Target: a bacterial addiction module antitoxin.

Target sequence: MANYKLVFRQSVAKDFRPIPNKDVTRILQRIEELQENPRPVGSEKLSGQERYRVRQGVYRIIYEVADELLIVTVVKVGHRKQVYKRS

Starting nanobody binder, numbered sequentially along its chain: QWQLVESGGGLVQAGGSLRLSCTASGFTSRSSAMGWYRQTAGNEREWVAWIFSVGFAIYADSVKGRFTISRDNAKNTVYLQMNSLKPEDTAVYYCAALRRSGNGYVRKHYWGQGTPVTVSS

A model of the two together, with the target as the first chain:
């Protein structure tokens, strides 16, 4: 089975700042799981690109998948009410 | 069997520095993310810093700019460099790691026994 390499946009580091401490660990776990399965049950393709969303509680993880390169790029992490404002 | 062993804690004056180490045995660090948590008496453990297997690091807001997490995969070791320490950083610091199962499951995390840090004013 192929393992994808995780890559992060630099801005993701600051996306974690407003996330309450108690919620961070499960988000980290969800992100780690994308390396083995970038399209898990409950993932959702966002229109127009190879861009996807998975949920963790009230939070969303937005990422891109390049299957030919075996790369998952984490694009944004945030609360469901905030994560889509920057388009 | 997975084991995480922390070291480097101690007593330090406010404004000082400490470097914590966590060595993992029983797993390869190539695929594992690791991090640091801390706990004061009567409170839940709080996340401090996390480093993914590819070296991307994130920090709790309370320590950003003062703490740096790094890893040496050849030694299966993660470090936490703590600078500009404050009395509120006093806690027991725990190393944590996420274990991949190999069947697509990520187990929750393993914990070390903790290393105490006391920052005096």
């Amino acid at each position: 089975m192929a393992n994808y390499k995780l890559v992060f946009r630099q801005s993701v580091a600051k996306d974690f700042r407003p996330i309450p401490n108690k919620d961070v660990t499960r988000i980290l776990q969800r992100i780690e799981e994308l390396q083995e399965n970038p399209r898990p049950v409950g993932s959702e393709k966002l229109s127009g690109q190879e861009r996807y969303r998975v949920r963790q509680g009230v939070y969303r993880i937005i990422y891109e998948v390049a299957d030919e390169l075996l790369i998952v790029t984490v694009v944004k992490v945030g609360h469901r009410k905030q994560v889509y404002k920057r388009s | 069997q997975w084991q995480l062993v922390e070291s480097g804690g101690g007593l330090v004056q406010a404004g000082g520095s400490l470097r914590l180490s966590c060595t993992a045995s029983g797993f390869t660090s190539r695929s594992s993310a690791m991090g640091w948590y801390r706990q004061t008496a009567g409170n839940e453990r709080e996340w401090v810093a996390w480093i993914f297997s590819v070296g991307f690091a994130i920090y709790a807001d309370s320590v950003k700019g003062r703490f740096t997490i790094s890893r040496d995969n050849a030694k299966n070791t993660v470090y936490l460099q703590m600078n500009s320490l404050k009395p509120e950083d006093t806690a027991v610091y725990y190393c944590a790691a996420l274990r991949r199962s190999g069947n697509g499951y990520v187990r929750k995390h393993y914990w070390g026994q903790g290393t105490p840090v006391t920052v005096s004013s």

All structures here are computer models, and the effects on binding are predicted from them rather than measured.

## Candidate 1: W50S

Binder W50, in CDR2, rests against target L28. With serine in its place, predicted affinity falls, and the starting design is kept. S50 hardly reaches L28, and the contacts of binder V54 with target L6 and binder V106 with target E33 disappear. A small polar side chain probably cannot cover the leucine as the broad indole ring does.

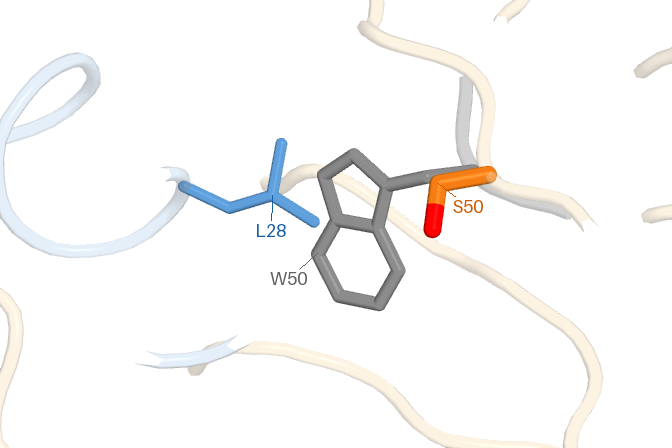
W50S beside target L28, with the old side chain in gray, the new one in orange and the target in blue. Only one of the repeated predictions is pictured each time, with dashes for its possible hydrogen bonds; a bond that most other predictions lack is treated as absent in the text.

## Candidate 2: I58Y

In CDR2, binder I58 sits among target A13, F16 and L28. The tyrosine variant ranks far lower than the starting design. Its binding pose is uncertain, so no new contacts can be assigned. This hydrophobic patch may have no room for a long ring with a polar tip.

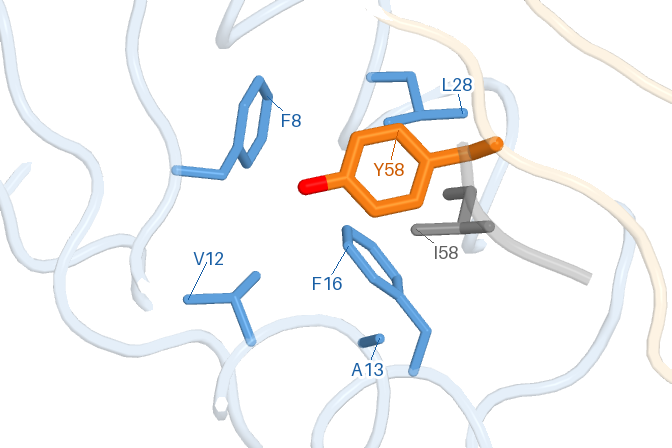
I58Y with target F8, V12, A13, F16 and L28.

## Candidate 3: F52L

The ring of binder F52, also in CDR2, lies against target F8, L28, I31 and E32. Changing it to leucine is expected to reduce affinity. L52 loses only I31, but binder A33 also parts from target E32, binder V54 parts from target F8, and binder Y37 loses its hydrogen bond to target T25. Despite new contacts elsewhere, leucine seems to seat the binder less well than a flat ring.

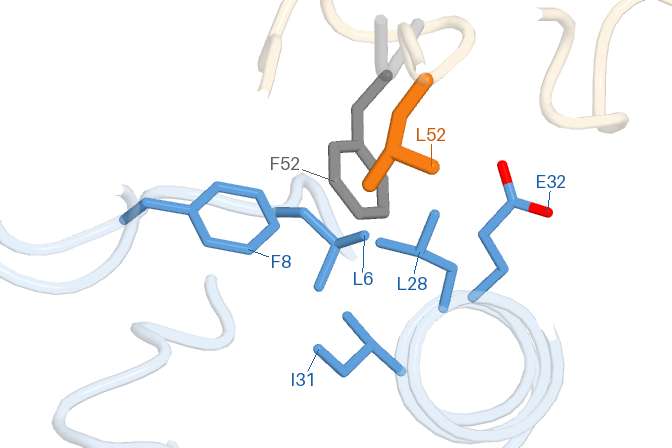
F52L among target L6, F8, L28, I31 and E32.

## Candidate 4: F56M+R100Y

Binder F56 in CDR2 covers target F8, V12 and A13, while binder R100 in CDR3 forms a salt bridge with target E36. The double mutant is predicted to bind worse. M56 keeps the same partners, and Y100 leans on target E33 and E36 without the salt bridge. Losing the charge pair is a plausible cause, though neither mutation is tested alone.

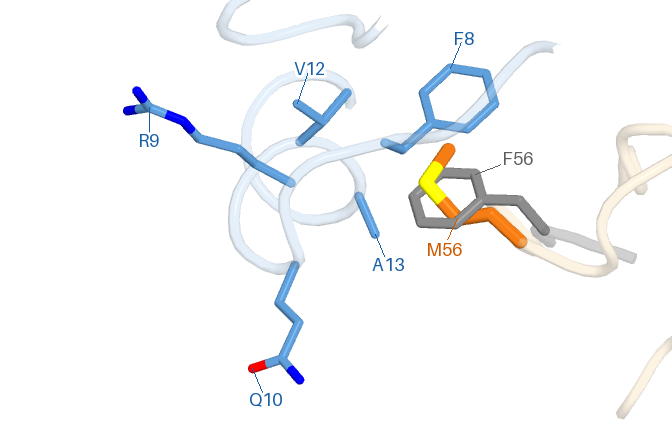
F56M beside target F8, R9, Q10, V12 and A13.

## Candidate 5: V106S

Binder V106, in CDR3, touches target Q29 and E33 and makes a backbone hydrogen bond to Q29. With serine, predicted affinity rises sharply, and this becomes the best design so far. S106 only grazes E33, while neighbouring binder R107 now settles against that glutamate. A small polar residue may let the loop sit more comfortably along this polar stretch of helix, but the contacts alone do not explain so large a gain.

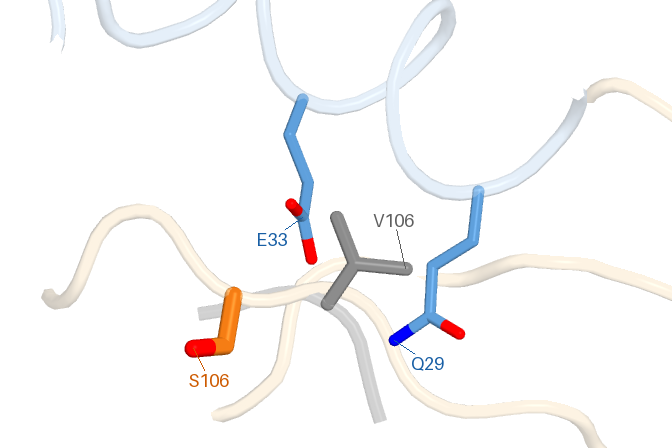
V106S with target Q29 and E33.

## Candidate 6: A33S

Binder A33, in CDR1, rests on target E32. Adding a hydroxyl makes the modelled interaction stronger, and A33S joins V106S in the best design so far. S33 forms a hydrogen bond to E32, which suggests that serine gives the carboxylate a partner while adding little bulk. Binder L98 also gains contact with target L28, and binder H109 gains a hydrogen bond to target Q29.

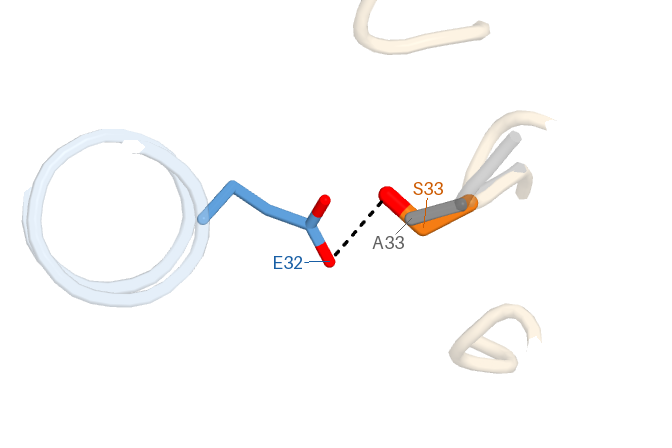
A33S next to target E32.

## Candidate 7: F56L

At this stage binder F56 spans target F8, Q10, V12 and A13. Leucine leaves predicted affinity about the same and is not adopted. L56 retains only the F8 contact, so the ring's wider reach apparently adds little.

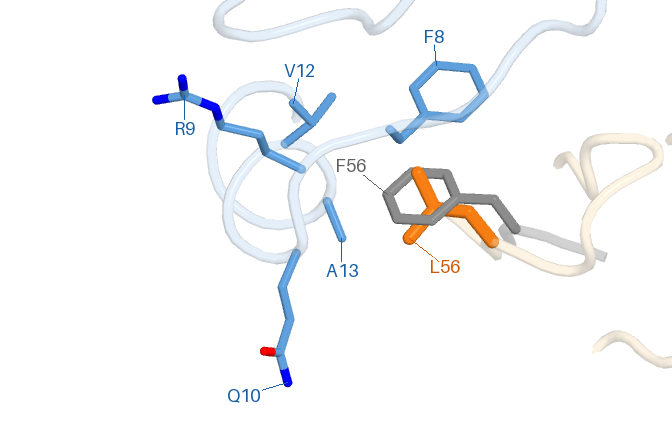
F56L with target F8, R9, Q10, V12 and A13.

## Candidate 8: F56H+R100N

These mutations replace the binder's ring over target F8, Q10, V12 and A13, and its arginine paired with target E36. The candidate ranks far below the best design so far and cannot be placed reliably on the target. Histidine is more polar than phenylalanine, and asparagine is short and uncharged. A poorer hydrophobic match, the missing charge or both could be responsible.

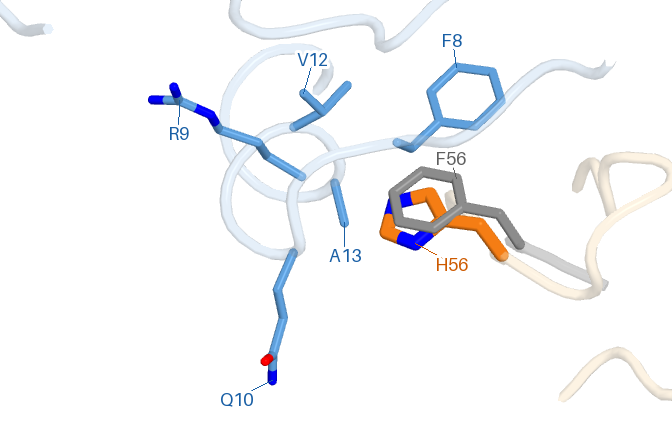
F56H near target F8, R9, Q10, V12 and A13.

## Candidate 9: R30T

Binder R30, in CDR1, only brushes target N3, Y4 and Q35. The threonine variant is predicted to bind about equally well, and arginine stays. T30 has no lasting contact with the target, and binder W47 no longer rests on target N21. Position 30 is probably too peripheral to matter much.

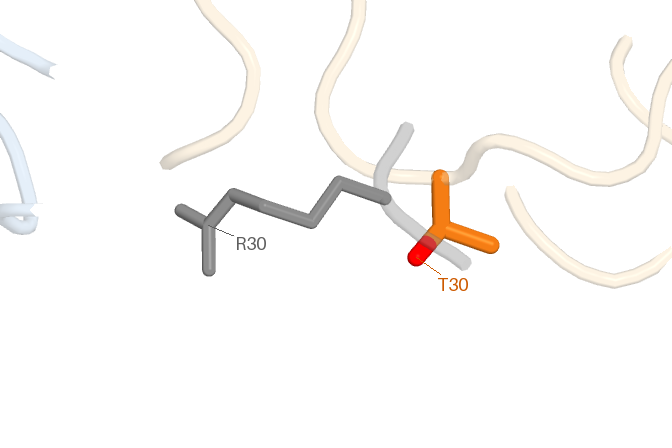
R30T, with the old binder laid onto the new pose and no target residue close enough to draw.

## Candidate 10: S33M+S106Y

Both recently introduced serines change: binder S33, hydrogen-bonded to target E32, and binder S106, which skims target E33. The modelled interaction gets much weaker. M33 touches target L28 and E32 without the hydrogen bond, and Y106 finds no steady partner. Contacts also shift elsewhere, with binder L98 leaving target L28 and binder F52 reaching target I31. Added bulk may disturb the fit, but the share of each mutation is unknown.

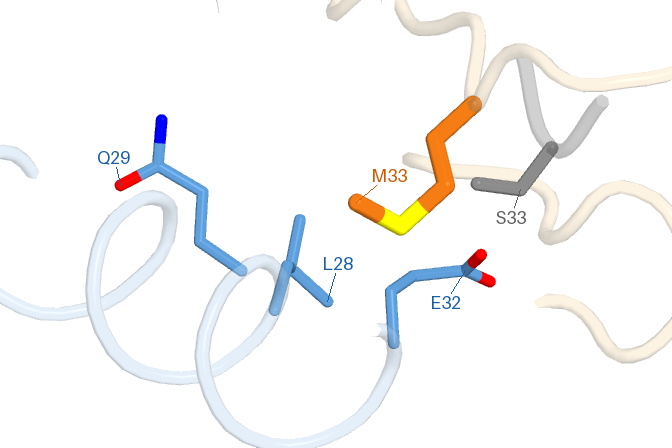
S33M with target L28, Q29 and E32.

## Candidate 11: F52T

In the best design so far, binder F52 contacts target F8, L28 and E32. Threonine is expected to reduce affinity greatly. No dependable pose emerges, perhaps because a short, partly polar side chain cannot fill the space against F8 and L28.

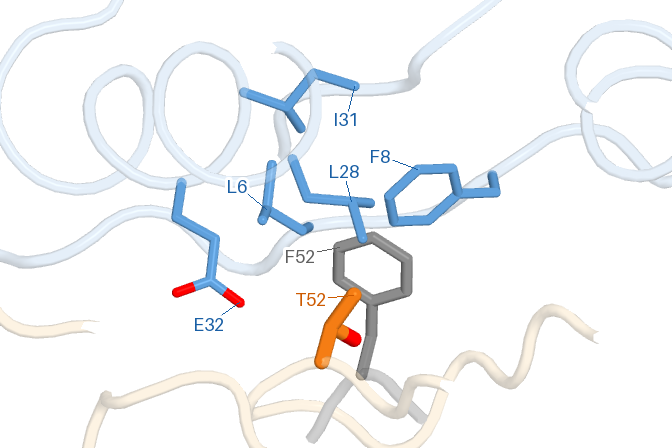
F52T among target L6, F8, L28, I31 and E32.

## Candidate 12: W50F

Binder W50, lying on target L28, becomes a smaller aromatic residue. Predicted affinity falls. F50 still meets L28, though binder W47 no longer rests on target N21. Together with W50S, this suggests that the size or shape of the indole matters and that aromatic character alone is not enough.

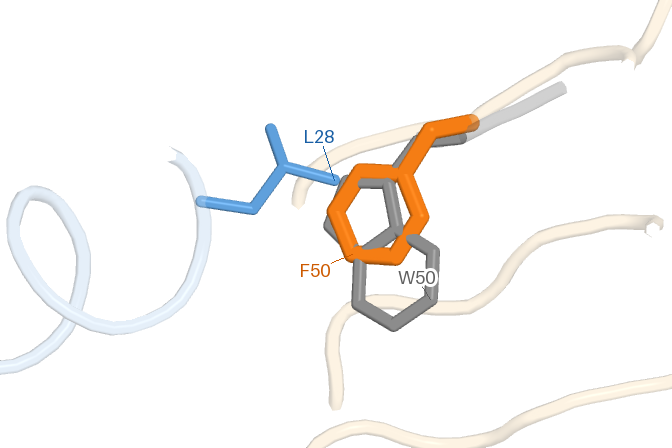
W50F beside target L28.

## Candidate 13: F52M+V54Y

In CDR2, binder F52 meets target F8, L28 and E32, and binder V54 meets target K5 and F8. Changing both gives a candidate predicted to bind far worse. Its placement is too uncertain to read contacts from. Either the loss of the rigid ring at 52 or crowding of the target strand by tyrosine at 54 could contribute.

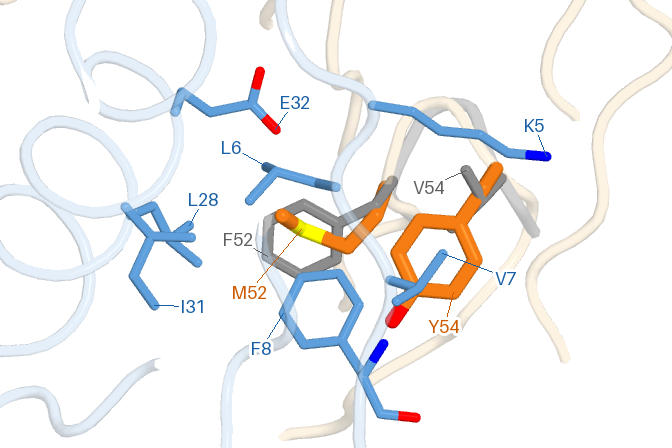
F52M+V54Y laid onto the earlier design's pose, with target K5, L6, V7, F8, L28, I31 and E32.

## Candidate 14: F52V

Valine replaces the binder's ring against target F8, L28 and E32. Predicted affinity falls steeply, and the binding pose is again unresolved. Valine resembles threonine in shape but is nonpolar, so their shared result points to size and shape more than polarity.

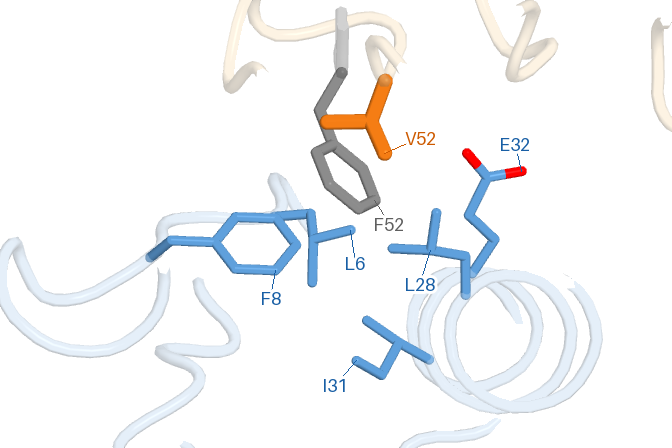
F52V with target L6, F8, L28, I31 and E32.

## Candidate 15: R30K+L98Y

Binder R30 lies at the fringe of target N3, Y4 and Q35, while binder L98 in CDR3 sits against target L28, Q29 and E32. The pair ranks about level with the best design so far and is not carried forward. K30 makes no persistent contact, and Y98 keeps Q29 and E32 but leaves L28. Binder F52 and I58 pick up target I31 and L28, respectively, while CDR3 loses contacts with target E33 and E36. These gains and losses may offset each other.

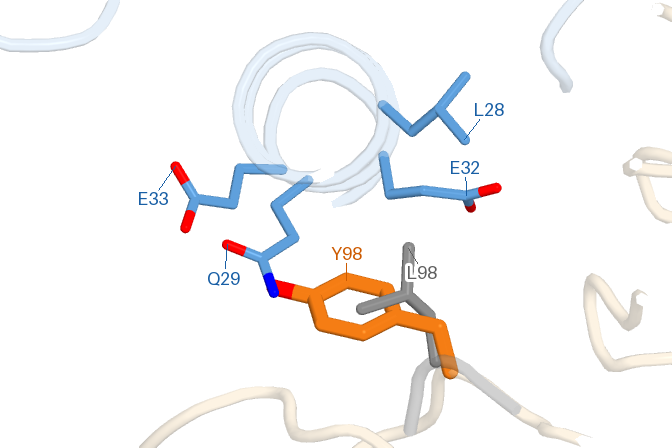
L98Y beside target L28, Q29, E32 and E33.

## Candidate 16: F52M

Methionine now replaces binder F52, against target F8, L28 and E32, with no accompanying mutation. The modelled interaction is much weaker, and the pose is unreliable. F52M is thus enough for a large predicted loss without V54Y, whose own effect remains unknown. A flexible hydrophobic chain apparently cannot stand in for the flat ring.

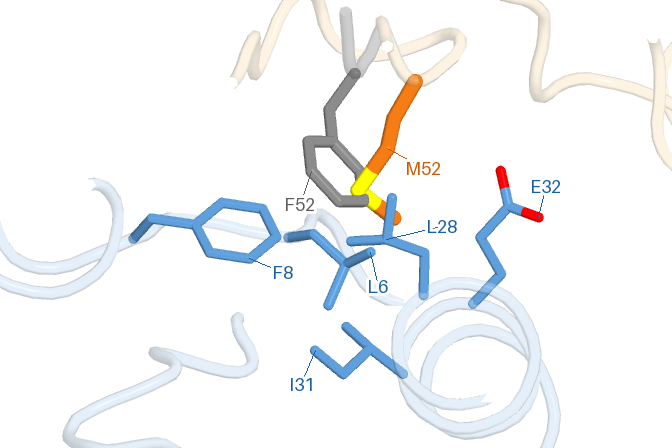
F52M among target L6, F8, L28, I31 and E32.

## Candidate 17: R107Y+H109V

In CDR3, binder R107 lies along target E32 and E33, with salt bridges to E32 and E36 and a backbone hydrogen bond to E33. Binder H109 touches target T25 and Q29 and hydrogen-bonds to the latter. Together the mutations are expected to enhance affinity, and both enter the best design so far.

Y107 lies across target E32, E33 and E36, hydrogen-bonds to E36, and makes backbone hydrogen bonds to Q29 and E33. V109 only skims T25 and Q29, and binder W47 eases off target N21. The tyrosine's broad contact and hydrogen bonds may outweigh the lost salt bridges, but the gain cannot be assigned to either mutation alone.

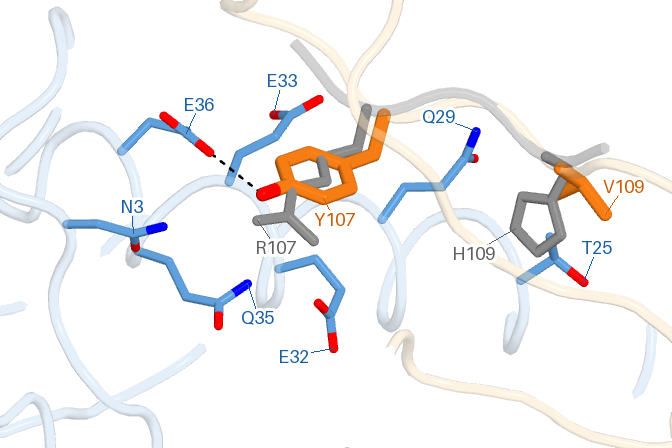
R107Y+H109V with target residues including T25, Q29, E32, E33 and E36.

## Candidate 18: S33T+L98V

Binder S33 touches and hydrogen-bonds to target E32, and binder L98 meets target L28, Q29 and E32. The candidate ranks far lower, and neither mutation is kept. T33 preserves the hydrogen bond, but V98 scarcely reaches Q29. Binder Y107 also loses its backbone hydrogen bonds and its close fit against target E36. The shorter residue at 98 may leave CDR3 poorly supported, although threonine's extra methyl group could also interfere.

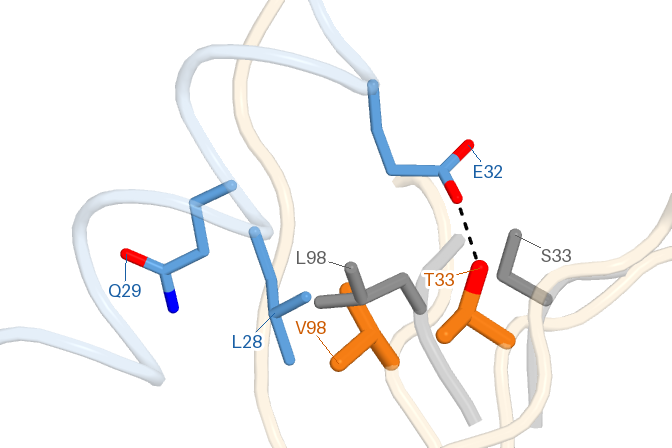
S33T+L98V with target L28, Q29 and E32.

## The final design

The best design overall is A33S+V106S+R107Y+H109V. It is predicted to bind far better than the starting nanobody, and its interface is modelled with confidence.

Final sequence: QWQLVESGGGLVQAGGSLRLSCTASGFTSRSSSMGWYRQTAGNEREWVAWIFSVGFAIYADSVKGRFTISRDNAKNTVYLQMNSLKPEDTAVYYCAALRRSGNGYSYKVYWGQGTPVTVSS

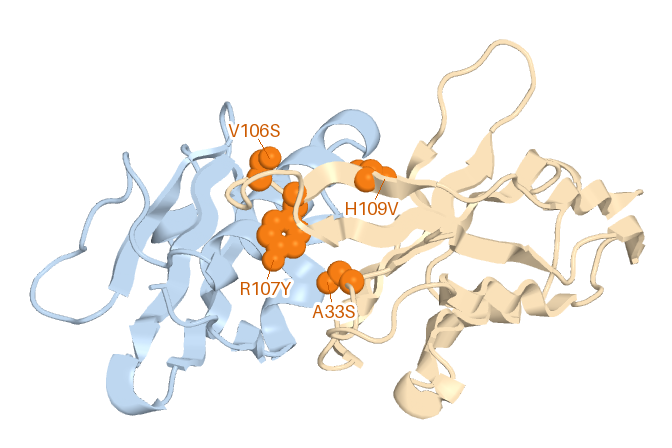
The final complex, with the target in pale blue, the binder in pale orange and the side chains that differ from the start as orange spheres.

## What this target wants from a binder

The predictions favor closely fitted hydrophobic side chains from CDR2 over target F8, A13, F16 and L28. Binder position 52 prefers phenylalanine: leucine lowers predicted affinity, and threonine, valine and methionine lower it greatly. Tryptophan is favored over serine or phenylalanine at 50, and isoleucine over tyrosine at 58. There is more latitude at binder position 56, which accepts leucine, and at the peripheral position 30. In the binder's framework, Y37 and the backbone of W47 hydrogen-bond to target T25 and N21, respectively, though neither is varied.

Along the polar helix face of target Q29, E32, E33 and E36, the predictions favor a small hydrogen-bond donor at binder position 33 and serine at 106. Binder Y107 is favored together with V109, so an acidic surface need not be met with positive charge everywhere. On the less direct evidence of double mutants, the predictions also favor keeping binder R100 paired with target E36 and a side chain with at least leucine's reach at 98. They disfavor enlarging binder positions 33 and 106 together, and combining threonine at 33 with valine at 98.